Designing a minibinder for the toluene-4-monooxygenase effector

The target is the effector component of the toluene-4-monooxygenase system from Ectopseudomonas mendocina.

Target sequence: STLADQALHNNNVGPIIRAGDLVEPVIETAEIDNPGKEITVEDRRAYVRIAAEGELILTRKTLEEQLGRPFNMQELEINLASFAGQIQADEDQIRFYFDKTM

Starting binder: SEDEALHERLLGEIEEAMRQAASESPETRQFLEDIMAIFERAETATPAEIRALNRELIALMDKYRNKDVDPGIINYFIDNGAEILVAKEIIRE

Predicted structure:
């Protein structure tokens, strides 16, 4: 059925970022930190969905490079309106993931 | 507005999906009821309260991960529900 197909294919993960100065750096970081993955960007004007299949990693090091300044991962949380998948975060990175074996 | 039109479309899509999923298992029905309760509370919520409800919605992943609910169904409804709440938060701002 349509729902069964949607459920089987819904393994997209990633942040929903409020519109603002972090959006472009986060998009660029997603592309750099997830080589070989297709990064999808859905611009809803007031917020942006950024996603990849199964896993999407954003590292502090790459974010700092894209922003051109030191960056604390907790600052990302202020602009993180929500997210798809599960989250694993520490001071060096944030990982969005979906484990279908759960 | 464009934000309101988007929110209404997303809500209609998830509601139709809920009708299709409701009989999958008793635990799936309970999961969907928990989502609906969050949406009902969001109807009169401030933006700050909607952000809290979004956190409650995401926490349903942990509540249901070991229950008789298809993990893909869990992710589908939480993913789409989270965006619906973001859209509503923005409308209320």
């Amino acid at each position: 059925s349509t729902l069964a197909d949607q459920a089987l294919h819904n393994n997209n993960v990633g942040p929903i970022i409020r519109a603002g100065d972090l959006v472009e750096p986060v998009i660029e970081t997603a592309e750099i930190d997830n080589p070989g993955k297709e990064i999808t960007v859905e611009d809803r004007r007031a917020y942006v969905r950024i996603a990849a299949e199964g896993e999407l990693i954003l590292t502090r090091k790459t974010l700092e490079e894209q922003l051109g300044r030191p960056f604390n991962m907790q600052e990302l949380e202020i602009n993180l309106a929500s997210f798809a998948g599960q989250i694993q975060a520490d001071e060096d990175q944030i990982r969005f993931y979906f484990d279908k074996t759960m | 507005s464009e934000d309101e039109a988007l929110h209404e479309r997303l809500l209609g899509e998830i509601e139709e999906a809920m009708r299709q999923a409701a009989s999958e298992s008793p635990e799936t029905r309970q999961f969907l009821e928990d989502i609906m309760a969050i949406f009902e509370r969001a109807e009169t919520a401030t933006p700050a309260e909607i952000r809290a409800l979004n956190r409650e919605l995401i926490a349903l992943m942990d509540k249901y991960r070991n229950k008789d609910v298809d993990p893909g169904i869990i992710n589908y409804f939480i993913d789409n529900g989270a965006e619906i709440l973001v859209a509503k938060e923005i409308i209320r701002e």

All structures and binding effects here are computed rather than measured, so they may be mistaken.

Q: What does N75D do in the binder's fourth helix?

A: It is predicted to be very harmful. Binder N75 hydrogen bonds to the backbone of target N10 and rests against target F98, whereas the mutant cannot be placed reliably on the target. A negative charge is probably unwelcome beside backbone carbonyls and an aromatic ring. The starting design remains the incumbent, our best so far.

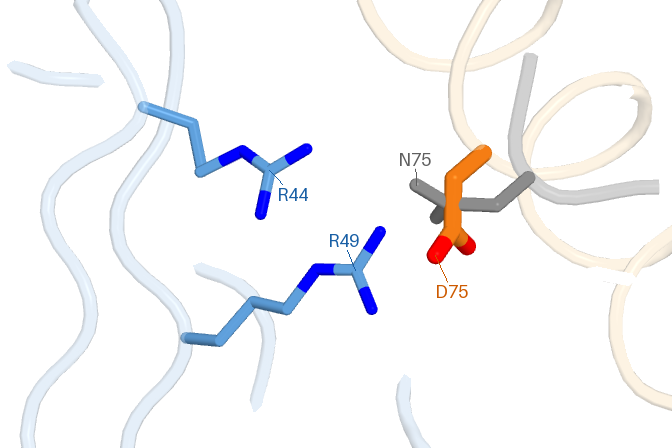
N75D, with the old binder laid onto the new pose, shows the old side chain in gray, the new in orange, and target R44 and R49 in blue. Each close-up shows one of several predicted models, with close polar atoms joined by dashes; some don't hold up in repeat predictions, and the text doesn't count them.

Q: What about I58H/D79G, in the third and fourth helices?

A: Predicted binding is improved, and this candidate becomes the incumbent. Histidine keeps isoleucine's contact with target F83 and adds a hydrogen bond to that residue's backbone. Glycine gives up a salt bridge to target R49, which now hydrogen bonds to binder N80. Histidine's mix of flat surface and polar atoms plausibly suits an exposed strand, but the two mutations cannot be credited separately.

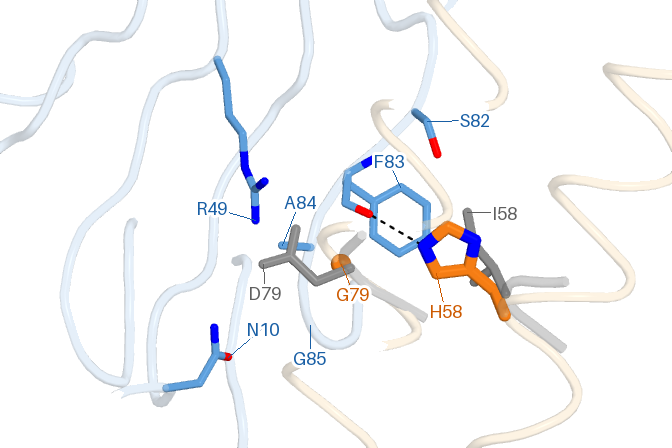
I58H/D79G is shown with target residues including R49, F83 and A84.

Q: Does N66G, in the loop before the fourth helix, change anything?

A: It is predicted to be neutral, so the incumbent stays. Asparagine and glycine both merely graze target M102, which suggests that this side chain has little to offer the interface.

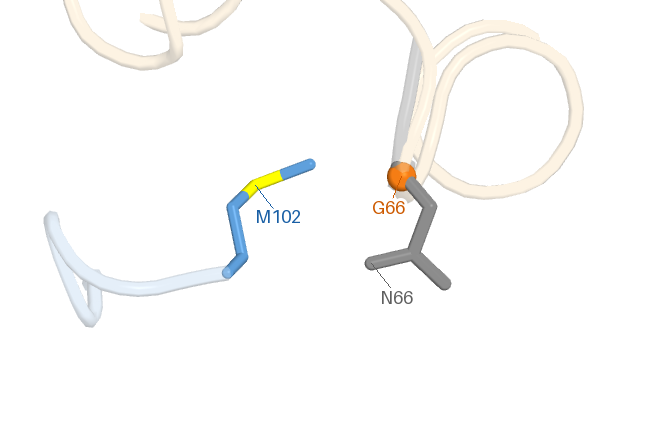
N66G is shown near target M102.

Q: How does D70L/E83W fare?

A: Computed binding drops sharply. On the fourth helix, binder E83 forms salt bridges with target R44 and R49 and a hydrogen bond with target Y47. Tryptophan covers this patch and still bonds to the tyrosine, but cannot balance the arginines' charge. In the loop, the new leucine gains contact with target L8. The lost salt bridges are the likelier cause, though the pair leaves that unproven.

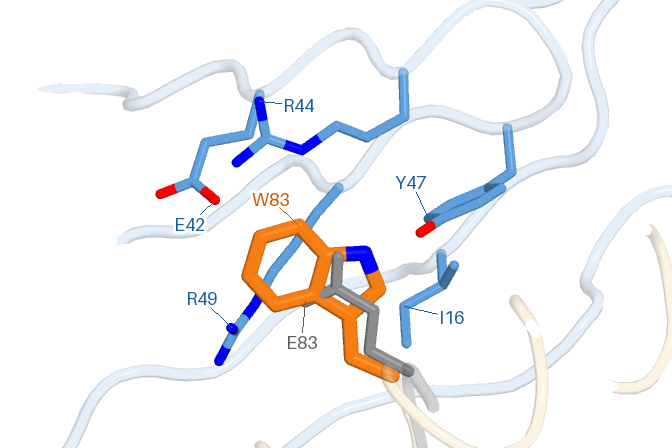
E83W sits among target I16, E42, R44, Y47 and R49.

Q: And D70A on its own?

A: Predicted binding is essentially unchanged, and the mutation is not kept. Alanine touches target L8, where aspartate has no steady partner. Since the binder can spare D70, more suspicion falls on E83W in the previous candidate.

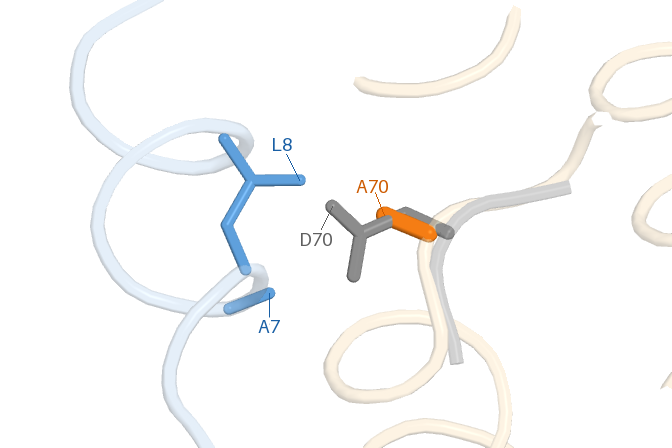
D70A appears beside target A7 and L8.

Q: What happens with Q20Y/E83Y?

A: This candidate ranks far lower. In the first helix, binder Q20 lies against target L3 and hydrogen bonds to its backbone, while tyrosine finds no lasting contact. Binder Y83 meets target I16, Y47 and R49 and hydrogen bonds to target R44, but both salt bridges are gone again. An aromatic ring seems a poor substitute for an acid here, although Q20Y may share the blame.

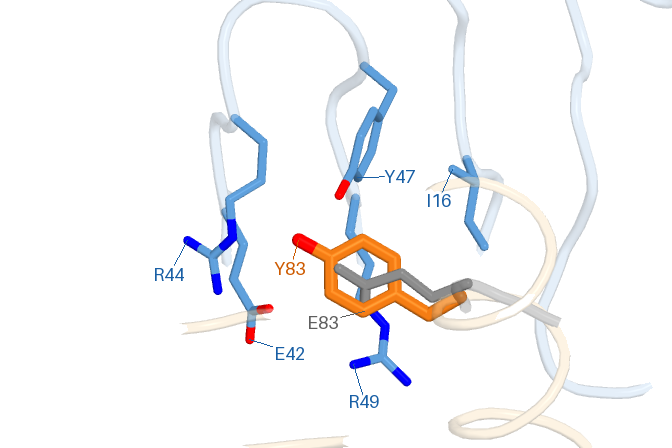
E83Y is drawn with target residues including R44, Y47 and R49.

Q: Where does A17L/I73V rank?

A: About level with the incumbent, which stays. On the first helix, leucine touches target A4 where alanine touches target L3. On the fourth, valine loses isoleucine's contact with target L3 but stays against target A7, adding a hydrogen bond between the backbones. These hydrophobic contacts appear able to rearrange at little cost.

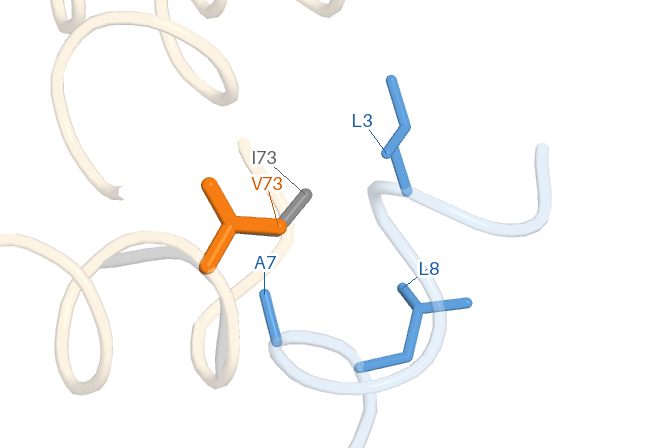
I73V is shown alongside target L3, A7 and L8.

Q: What is the effect of N75A?

A: It is predicted to be harmless, but brings no gain and is not kept. In the incumbent, binder N75 hydrogen bonds to the backbones of target N12 and G85. Alanine retains only the contact with target F98. Those bonds therefore look dispensable, supporting the idea that the trouble with N75D is its charge.

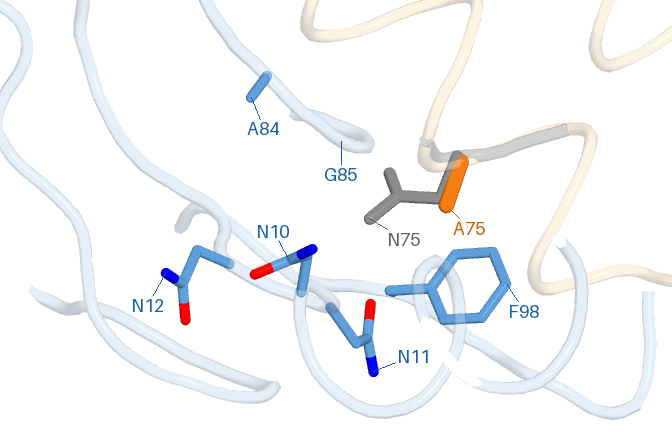
N75A is pictured with target residues including N12, G85 and F98.

Q: What comes of M61T/G79D?

A: Computed binding holds about steady, and the incumbent remains. On the third helix, threonine keeps methionine's contacts with target Q86 and M102 but loses target F98. The restored aspartate regains its salt bridge to target R49 and bonds to target N12, while binder N80 lets go of that arginine. This hints that I58H matters more than D79G, though M61T clouds the comparison.

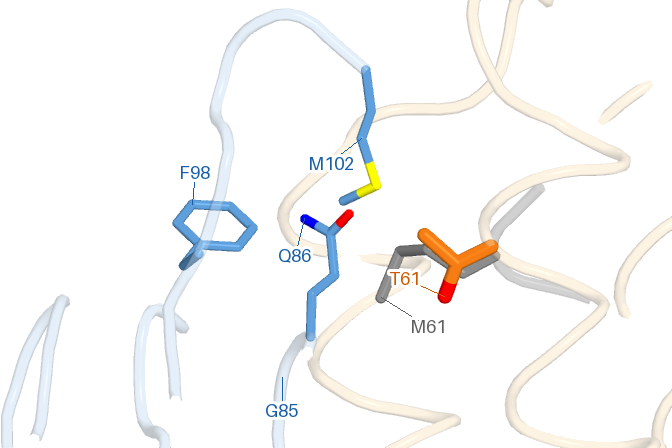
M61T is shown near target G85, Q86, F98 and M102.

Q: How about M61K/I73L?

A: The pair is predicted to be neutral and is left behind. Lysine, long and flexible like methionine, still reaches target Q86 and M102, trading contact with target F98 for a hydrogen bond to the backbone of target G85. Binder position 73 moves from target L3 and A7 to target L8. Both sites seem to accept some variety.

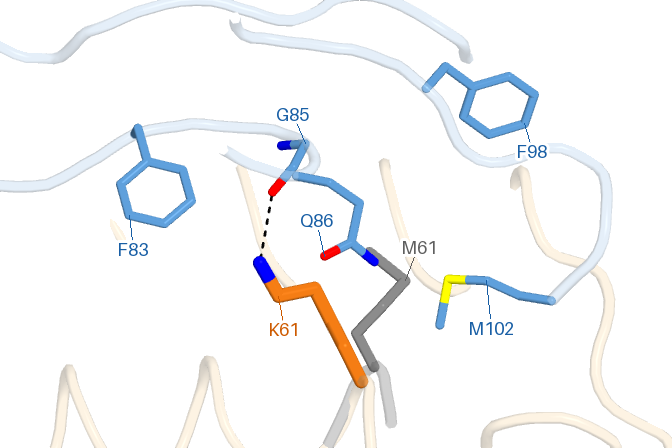
M61K appears with target residues including G85, Q86 and M102.

Q: What does I90Y do near the end of the fourth helix?

A: Predicted binding is slightly improved, making this the incumbent. Tyrosine preserves isoleucine's contacts with target A46 and Y47 and adds a hydrogen bond to target R18. A ring with a polar tip plausibly suits this mixed surface. Binder E93 loses its salt bridge to the same arginine, which may limit the gain.

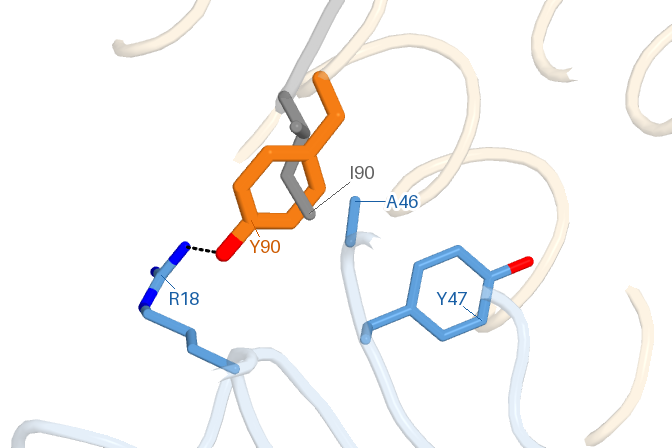
I90Y is drawn beside target R18, A46 and Y47.

Q: How does Q20E compare?

A: It is predicted to be deleterious. Glutamine sits against target L3, but glutamate only brushes target T2 and A4. The two side chains are nearly the same size, so the added charge is the likely problem beside a hydrophobic leucine, although contacts shift elsewhere too.

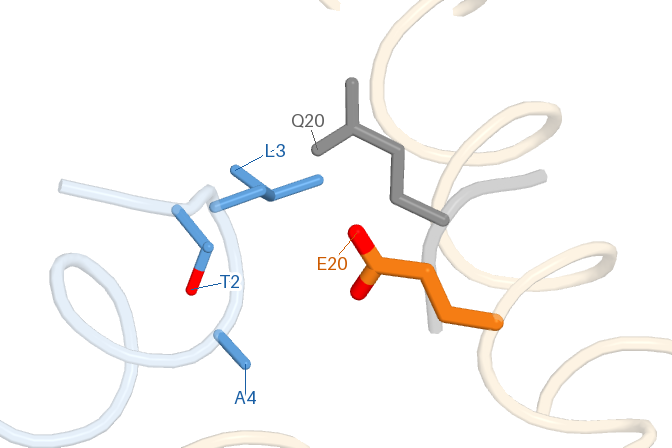
Q20E is shown with target T2, L3 and A4.

Q: What follows from L6D/A82F, in the first and fourth helices?

A: Predicted binding is greatly reduced. Aspartate replaces leucine's contact with target R44 by a salt bridge to target R45. Phenylalanine, like alanine, only skims target I16, S82 and F83. The whole binder shifts, losing the hydrogen bonds from its N54 to target S82 and from its H58 to the backbone of target F83. The bulky ring may disturb the fit, but the local contacts do not identify a culprit.

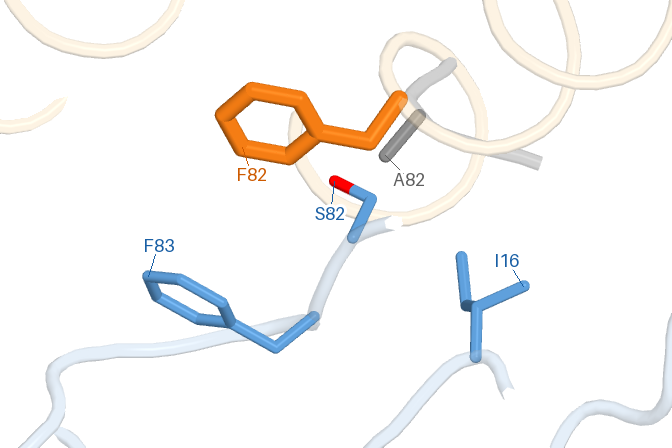
A82F is pictured near target I16, S82 and F83.

Q: What is the result of D70P/Y90I?

A: It ranks about the same, so the incumbent keeps its tyrosine. Proline drops the contact that binder D70 now makes with target L8. Isoleucine still meets target A46 and Y47 but cannot hydrogen bond to target R18. This fits a small benefit from that bond, unless proline is compensating.

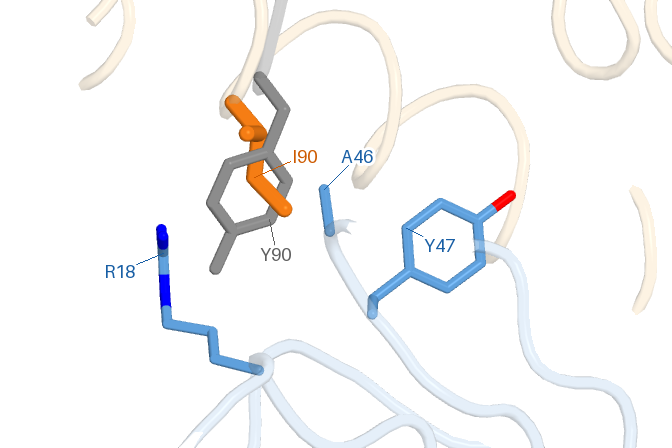
Y90I appears next to target R18, A46 and Y47.

Q: And N54T/Y76L?

A: Computed binding goes down. On the third helix, binder N54 hydrogen bonds to target S82, which the shorter threonine scarcely reaches. On the fourth, leucine keeps tyrosine's contacts with target A7 and N10 and adds target L3. The missing hydrogen bond is a reasonable explanation, but losing the aromatic ring could also matter.

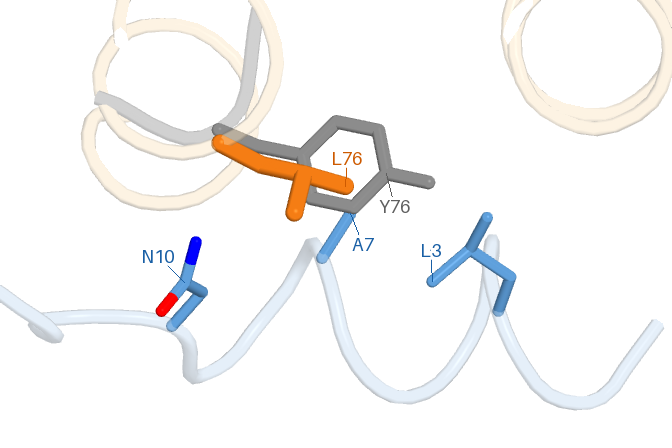
Y76L is drawn with target L3, A7 and N10.

Q: Where does M61H/G79Q land?

A: It ranks lower than the incumbent. Histidine touches target Q86 just as methionine does. Glycine hardly meets the target, while glutamine lies against target A84 and hydrogen bonds to target N10, R49 and the backbone of N12. These added bonds do not explain the decline. Further along the helix, binder V86 loses target I16 and binder A87 loses target Y47, perhaps reflecting a poorer overall fit.

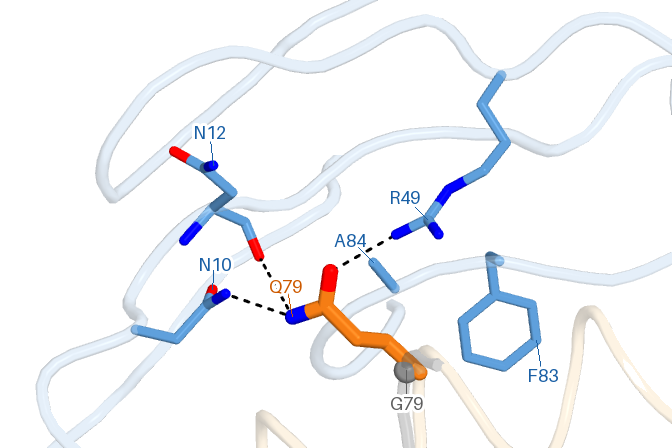
G79Q is shown among target residues including N10, N12, R49 and A84.

Q: What does D3L/N66G do?

A: It is predicted to be slightly helpful and becomes the incumbent. Neither aspartate nor leucine at binder position 3, in the first helix, has a steady target partner, and the loop glycine only approaches target M102, where asparagine makes no lasting contact. Binder I74 does gain contact with that methionine. N66G alone is neutral in an earlier incumbent, which points tentatively to D3L, but the direct contacts offer no clear reason.

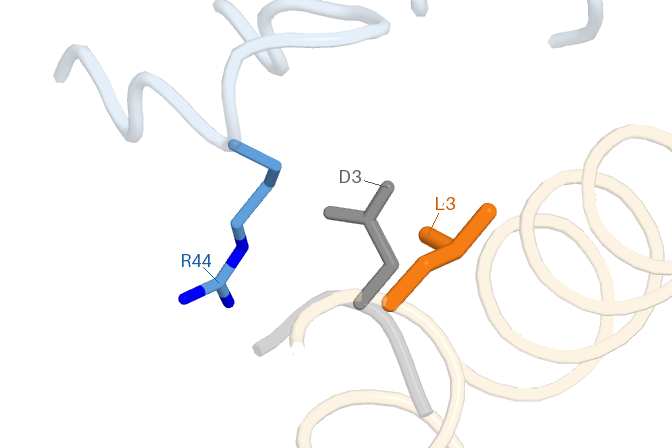
D3L is shown with target R44.

The best design overall carries D3L/I58H/N66G/D79G/I90Y. It ranks far above the start, and its interface is predicted with confidence.

Final binder: SELEALHERLLGEIEEAMRQAASESPETRQFLEDIMAIFERAETATPAEIRALNRELHALMDKYRGKDVDPGIINYFIGNGAEILVAKEYIRE

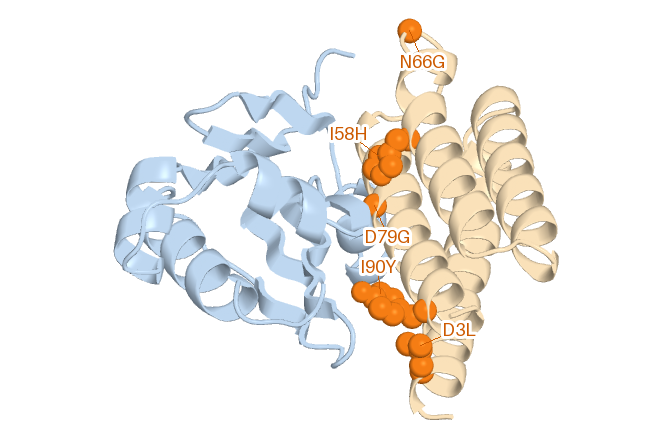
The final complex has the target in pale blue and the binder in pale orange, with side chains that differ from the start as orange spheres.

The predictions favor a binder whose fourth helix presents an acid at position 83 to target R44, R49 and Y47. Nearby, binder V86 supplies a hydrophobic surface for target I16, Y47 and A81, binder E89 pairs with target R18, and tyrosine at binder position 90 offers a small advantage. On the third helix, the favored designs have side chains that can hydrogen bond, N54 and H58, facing target S82 and the backbone of target F83. Binder positions 61, 66, 70 and 73 allow more freedom, and position 79 appears to accept glycine or aspartate.

The predictions argue against negative charge at binder positions 20 and 75, preferring glutamine at the first and asparagine or alanine at the second. On the less certain evidence of paired mutations, they also disfavor aromatics at position 83, along with L6D/A82F, N54T/Y76L and M61H/G79Q. In these models, matching the target's charges and preserving the fit along its strands seem to count for more than adding contacts.